Side-chain swaps in a minibinder against a BRCT domain-containing protein

The starting design was a 76-residue minibinder that sat against a BRCT domain-containing protein, using a strand, two helices and nearby loops.

Target sequence: MIVGVQGTSSFDDYKVFLRAMGVALSGMPENDEYFYIYSAGPAKVNAMVMEFVNVSEKGMKSRGKKIKMYKVAPSWIAENFSEINYFAFLSKPSESNSKLVSEAQLNNVEVGIFKY

Starting binder: SPSRRVRDYGEEVTPETIVDLARAIKRLALFYHGDEIKDPKKNPELFRAAQKLAIDALFGAGSEPARKILDYLDSQ

Modelled complex:
Amino acid sequence: MIVGVQGTSSFDDYKVFLRAMGVALSGMPENDEYFYIYSAGPAKVNAMVMEFVNVSEKGMKSRGKKIKMYKVAPSWIAENFSEINYFAFLSKPSESNSKLVSEAQLNNVEVGIFKY
Amino acid sequence: SPSRRVRDYGEEVTPETIVDLARAIKRLALFYHGDEIKDPKKNPELFRAAQKLAIDALFGAGSEPARKILDYLDSQ
Repeated sequence: MIVGVQGTSSFDDYKVFLRAMGVALSGMPENDEYFYIYSAGPAKVNAMVMEFVNVSEKGMKSRGKKIKMYKVAPSWIAENFSEINYFAFLSKPSESNSKLVSEAQLNNVEVGIFKY
Repeated sequence: SPSRRVRDYGEEVTPETIVDLARAIKRLALFYHGDEIKDPKKNPELFRAAQKLAIDALFGAGSEPARKILDYLDSQ
């Protein structure tokens, strides 16, 4: 399963980030052996993805699953929606959605919007 | 189906989000604590404890959202 993630610069809530990861995992097929997260930042969100990978790796491995992070530019997400199974956008309630949200929708990628 | 392409997950647990959030809790519990639980069918009490830990991690212990999700999971 390939997950794209993007947050806003003001997003800083790890609990809300974990909700996004949990919802993405709920869509992972049982036969899928990989959970790869392509994080488009910013730096705080990249750090949250890295922490999630580190904390969950042992439990995932015990279930025969591999988890990994890749840091990417937002343009990589936009150019590679055909490879992405789920896109999570993380923001505060007052913030506008990234154009990647509407672009993911246009490419039939399932989208979760997670607001604090 | 187009009905699930975009879902909004705000601060509150709602009837529209609770099913997805409950499934998310089970997956997080299993992947955070999978080496301890091993087979959740054979270790239901460990799986339940791991779900509680995941709920508290996502929503804060004793919060209204945490209680709603815990009650939902217990009713299943």

The binder's strand, V6 to Y9, paired with the target backbone from V111 to K115. Its first helix lay across target G22 to S26, the following loop reached target F52 to R63, and its second helix touched target L18 and R19. All structures and binding changes here were computed predictions, not experimental observations. Each mutant was built on the best design so far, called the template.

1. V6D replaced a strand valine that rested against target Q105, V111 and I113. The swap sharply weakened predicted affinity. Aspartate only grazed target Q105, V109 and V111, probably because a short, charged side chain suited this largely nonpolar patch poorly.

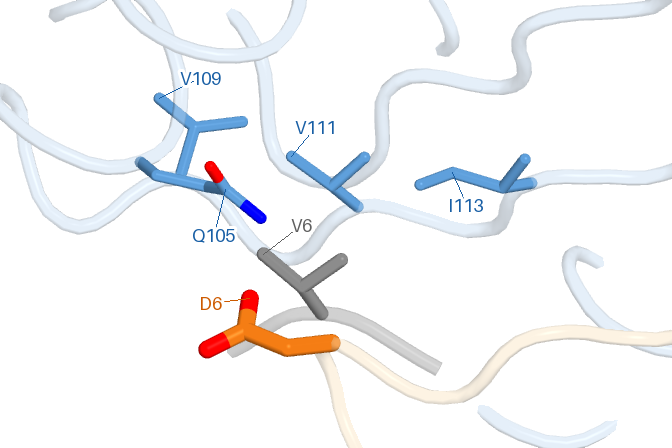
V6D, with the old side chain in gray, the new one in orange, and target Q105, V109, V111 and I113 in blue. These views use one predicted model apiece and draw its polar contacts as dashes; some don't hold up in repeat predictions, and the text doesn't count them.

2. Y9V shortened a strand residue that touched target V23, G112 and F114 and made backbone hydrogen bonds to target I113 and K115. In modelled binding, the mutant was inferior to the template. Valine met target R19 and Y116 instead, and both original bonds disappeared, suggesting that tyrosine had helped seat the strand.

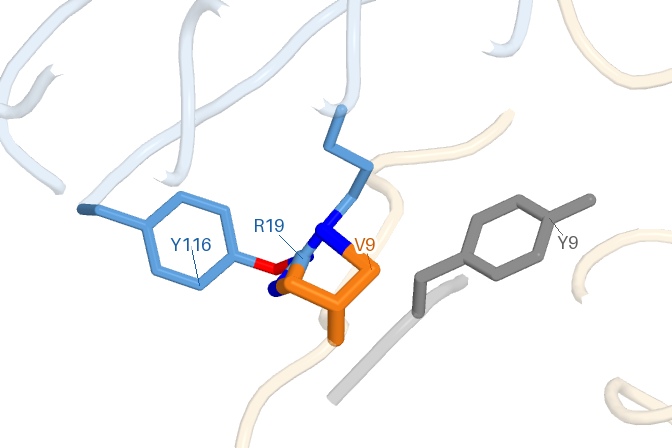
Y9V near target R19 and Y116, with the old binder overlaid on the new pose.

3. A24Y enlarged a first-helix alanine nestled against target G22 and V23. Computed target engagement was greatly reduced. No reliable bound arrangement emerged, likely because the helices approached too closely to admit a ring.

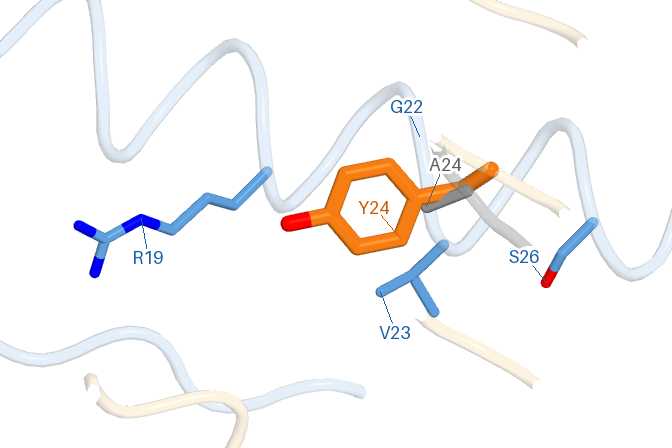
A24Y with target R19, G22, V23 and S26.

4. L30K changed a first-helix leucine that only brushed target G59 and R63. Predicted affinity improved, and this mutant became the template. Lysine formed a salt bridge with target E30, lay against target R63 and hydrogen-bonded to it through the binder backbone. These gains apparently outweighed having two positive charges close together. Elsewhere, binder E11 gained a salt bridge to target R19.

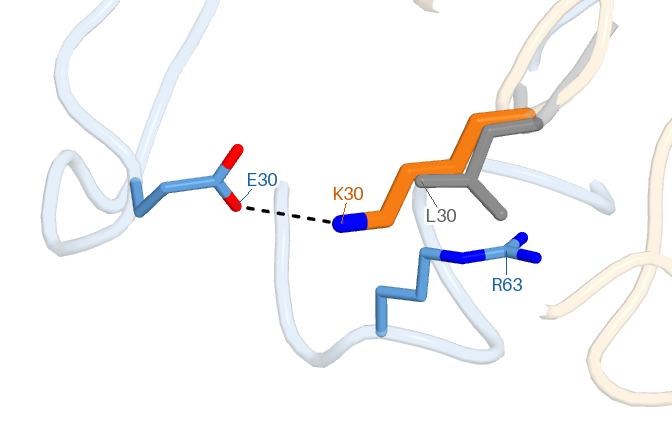
L30K beside target E30 and R63.

5. D20L+A24E altered two first-helix residues: the aspartate skimmed target S26, and the alanine sat on target G22 and V23. Relative to the template, the pair was predicted to strongly disfavor complex formation. The binder could not be placed with confidence. Crowding at position 24 was plausible again, although this mutant alone could not separate the swaps.

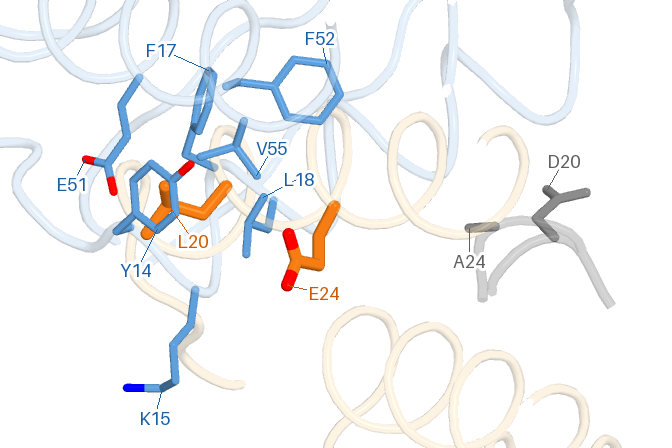
D20L+A24E overlaid on the earlier design's pose, with target residues including Y14, L18, F52 and V55.

6. R7M+Y9F changed two strand residues. The arginine's backbone paired with target V111 and I113, while the tyrosine covered target V23, G112 and F114. Together the swaps weakened predicted affinity. Methionine kept the pairing and phenylalanine kept the ring contacts, but position 9 lost its backbone bond to target K115, and binder E11 lost its salt bridge. The missing hydroxyl may have mattered, though neither swap was tested alone.

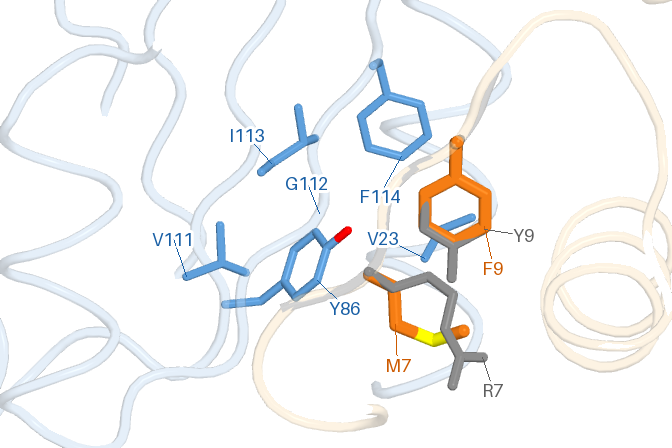
R7M+Y9F with target V23, Y86 and V111 through F114.

7. D20L, now by itself, replaced the aspartate at the fringe of target S26. In predicted binding, it was far inferior to the template. Leucine made equally little contact, and the only loss was the backbone bond between binder Y9 and target K115. The contacts did not explain so large a drop.

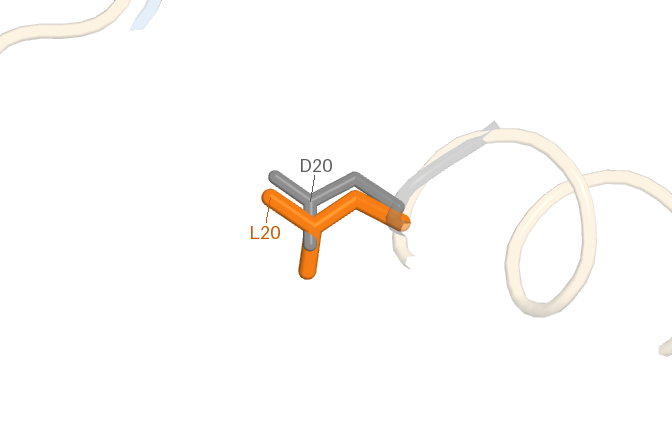
D20L, with no target residue near enough to draw.

8. D8E lengthened an acidic strand residue lying against target I113. Modelled engagement improved, and the swap joined L30K in the template. Glutamate still touched target I113, while binder Y9 lost contact with target G112 and binder E11 came near the like-charged target D13. None of this offered a clear reason for the gain.

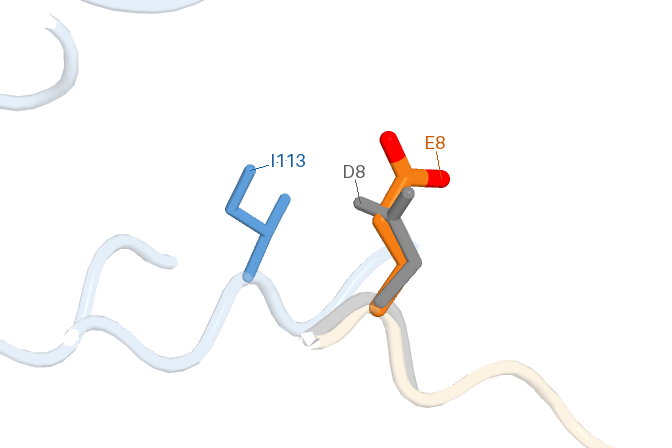
D8E beside target I113.

9. I55A+L58A trimmed two second-helix residues. The isoleucine had no persistent target contact, while the leucine leaned on target L18 and R19. Predicted affinity rose over the template, so both swaps were carried forward. Binder A55 remained out of contact, A58 kept only a backbone hydrogen bond to target R19, and binder E8 gained contact with target K115. Less bulk may have let the binder settle better, but neither swap could be credited individually.

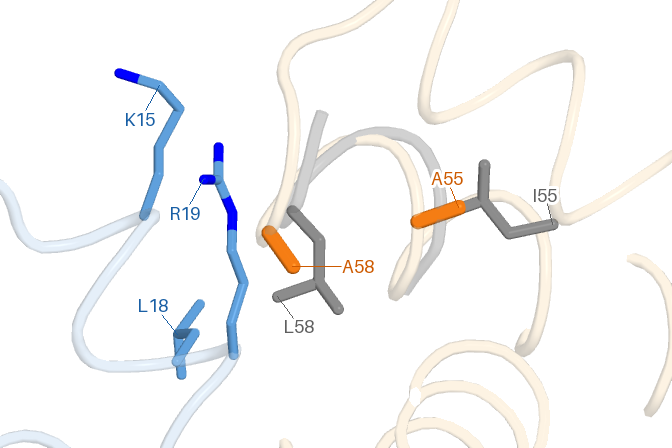
I55A+L58A with target K15, L18 and R19.

10. V6H+H33Y replaced the strand valine on target Q105, V111 and I113, along with a loop histidine touching target V55. The pair seemed to leave modelled complex formation unaffected, and the template stayed. Binder H6 hydrogen-bonded to target Q105 and still touched I113, while binder Y33 found no steady partner. Histidine's ring and hydrogen bond perhaps compensated for valine in a way aspartate could not.

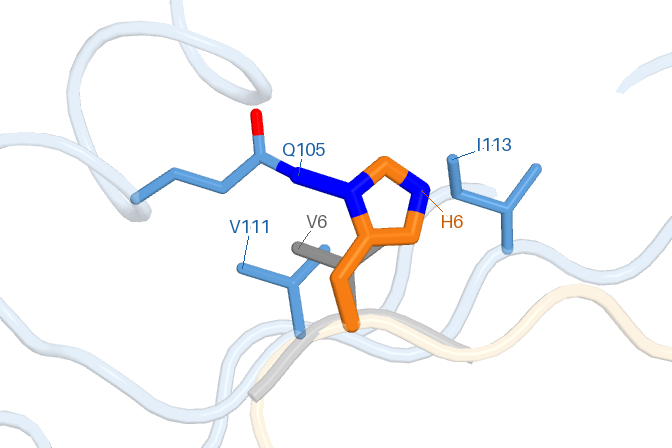
V6H with target Q105, V111 and I113.

11. E11G+Y32L changed two loop residues. The glutamate formed a salt bridge with target R19 and touched Y116, while the tyrosine hydrogen-bonded to target Y14 and contacted L18, F52 and V55. The swaps left predicted affinity about as it was and were not kept. Glycine made a backbone bond with target Y116, and leucine covered target F52, V55 and S56, possibly offsetting the losses.

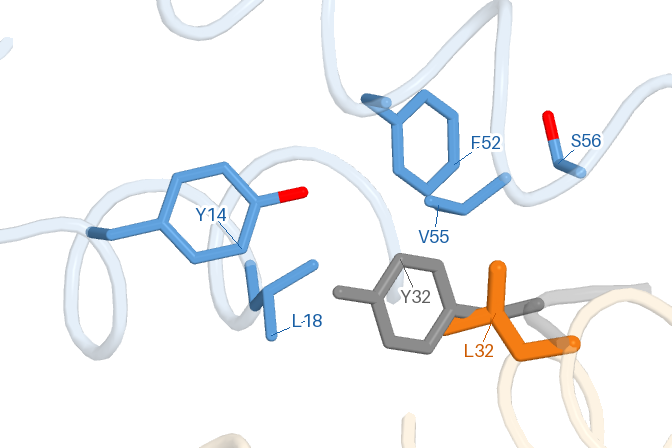
Y32L with target Y14, L18, F52, V55 and S56.

12. E8V replaced the strand glutamate, which by then touched target I113 and formed a salt bridge with target K115. In expected binding, the mutant was on par with the template, which remained in place. Valine kept only the I113 contact. Its preference for strand conformations may have balanced the lost charge pair.

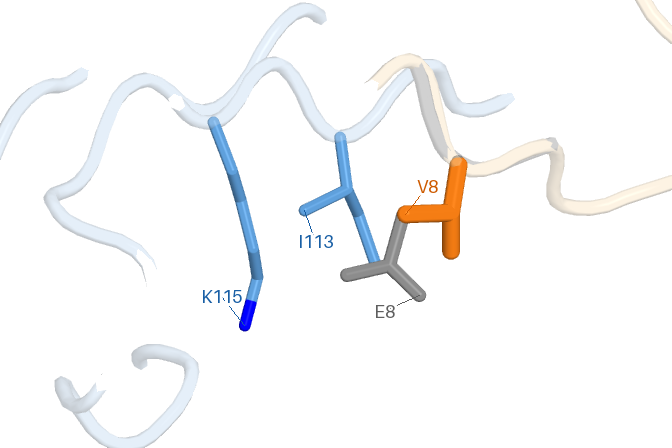
E8V beside target I113 and K115.

13. R7A+E11K shortened the strand arginine paired with target V111 and I113 and reversed the loop charge beside target R19 and Y116. Computed engagement was comparable to the template, and neither swap was adopted. Alanine kept both backbone bonds, while lysine lost the salt bridge and merely skirted target K115 and Y116. Position 7 therefore seemed to work through its backbone, and the bridge looked dispensable.

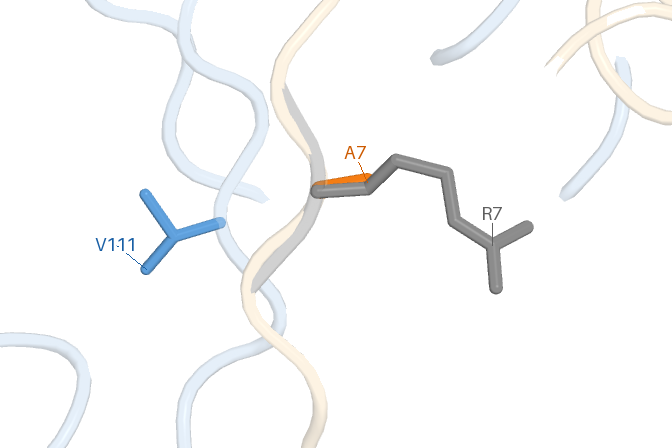
R7A beside target V111.

14. A24K put a long, positive side chain in place of the alanine facing target G22 and V23. Predicted affinity fell far below the template's, and no dependable binding geometry was found. With aromatic, acidic and basic replacements all present in poorly placed mutants, size was a likelier problem than charge.

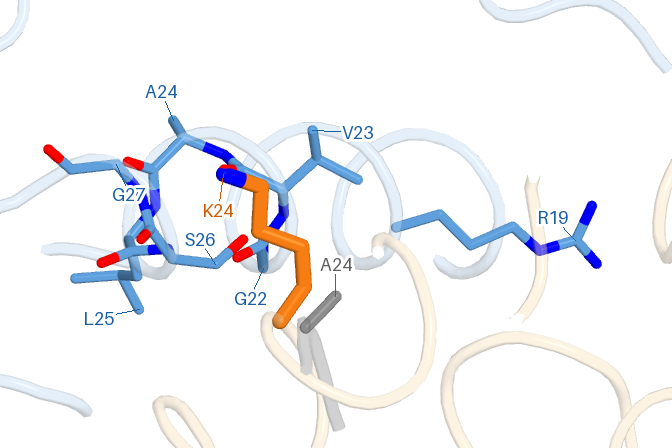
A24K overlaid on the earlier design's pose, with target R19 and G22 through G27.

15. R27A removed a first-helix arginine that touched target L25, hydrogen-bonded to the backbone of target M28 and paired with target E30. Complex formation was predicted to be essentially unaffected, so the template stood. Alanine rested against target L25 and S26. Binder K30 also paired with target E30, which may have made the arginine's charge redundant.

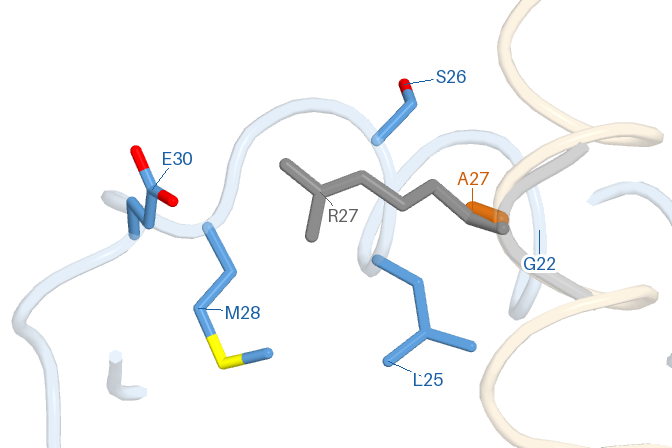
R27A with target G22, L25, S26, M28 and E30.

16. E8D+L28F shortened the strand glutamate on target I113 and K115 and enlarged a first-helix leucine facing target G22. In modelled binding, this mutant was far inferior to the template. Aspartate lost the salt bridge. Phenylalanine reached target L18, M21, G22, L25 and F52, but binder F31 lost target M28 and binder Y32 lost its bond to target Y14. The ring may have displaced its neighbors, although undoing the favorable D8E swap could also have contributed.

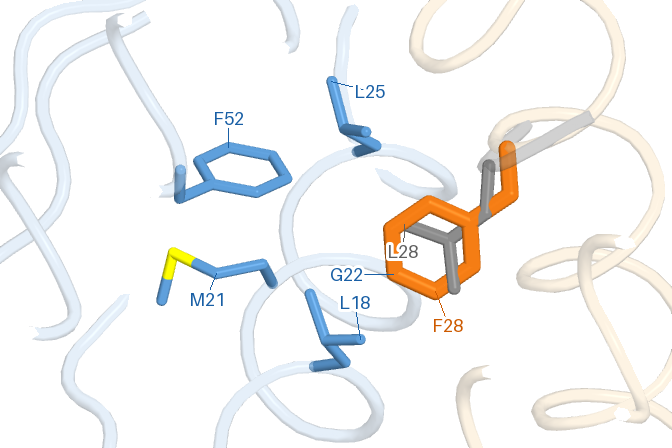
L28F with target L18, M21, G22, L25 and F52.

The best design was mutant 9, which carried D8E+L30K+I55A+L58A. It was predicted to bind far better than the start, with a confidently modelled interface.

Final binder: SPSRRVREYGEEVTPETIVDLARAIKRLAKFYHGDEIKDPKKNPELFRAAQKLAADAAFGAGSEPARKILDYLDSQ

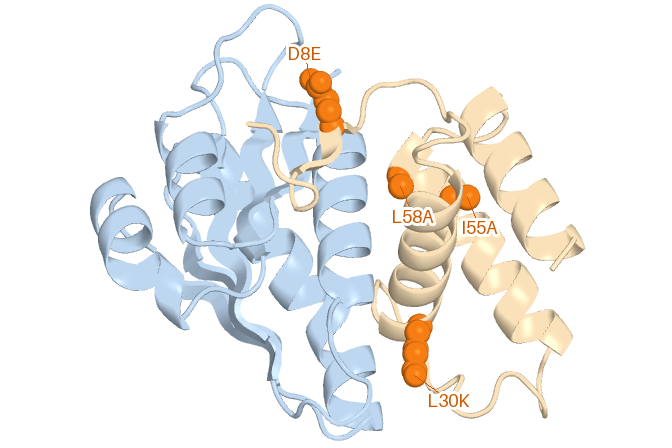
The final complex, with the target in pale blue, the binder in pale orange and the side chains changed from the start as orange spheres.

Overall, the predictions favored a binder strand paired with target V111 to K115 and a helix fitted closely over target G22 and V23. On the binder strand, that meant valine or possibly histidine at 6, glutamate or valine at 8, and tyrosine at 9. On the first helix, it meant aspartate at 20, a small alanine at 24, leucine at 28, and lysine at 30 within reach of target E30. Binder F31 made broad contacts but was never varied. Alanines at 55 and 58 were favored as a pair, while binder positions 7, 11, 27, 32 and 33 tolerated change in at least one mutant each. The predictions argued against aspartate at 6, valine at 9, leucine at 20, bulky side chains at 24 and, less certainly, phenylalanine at 9 or 28.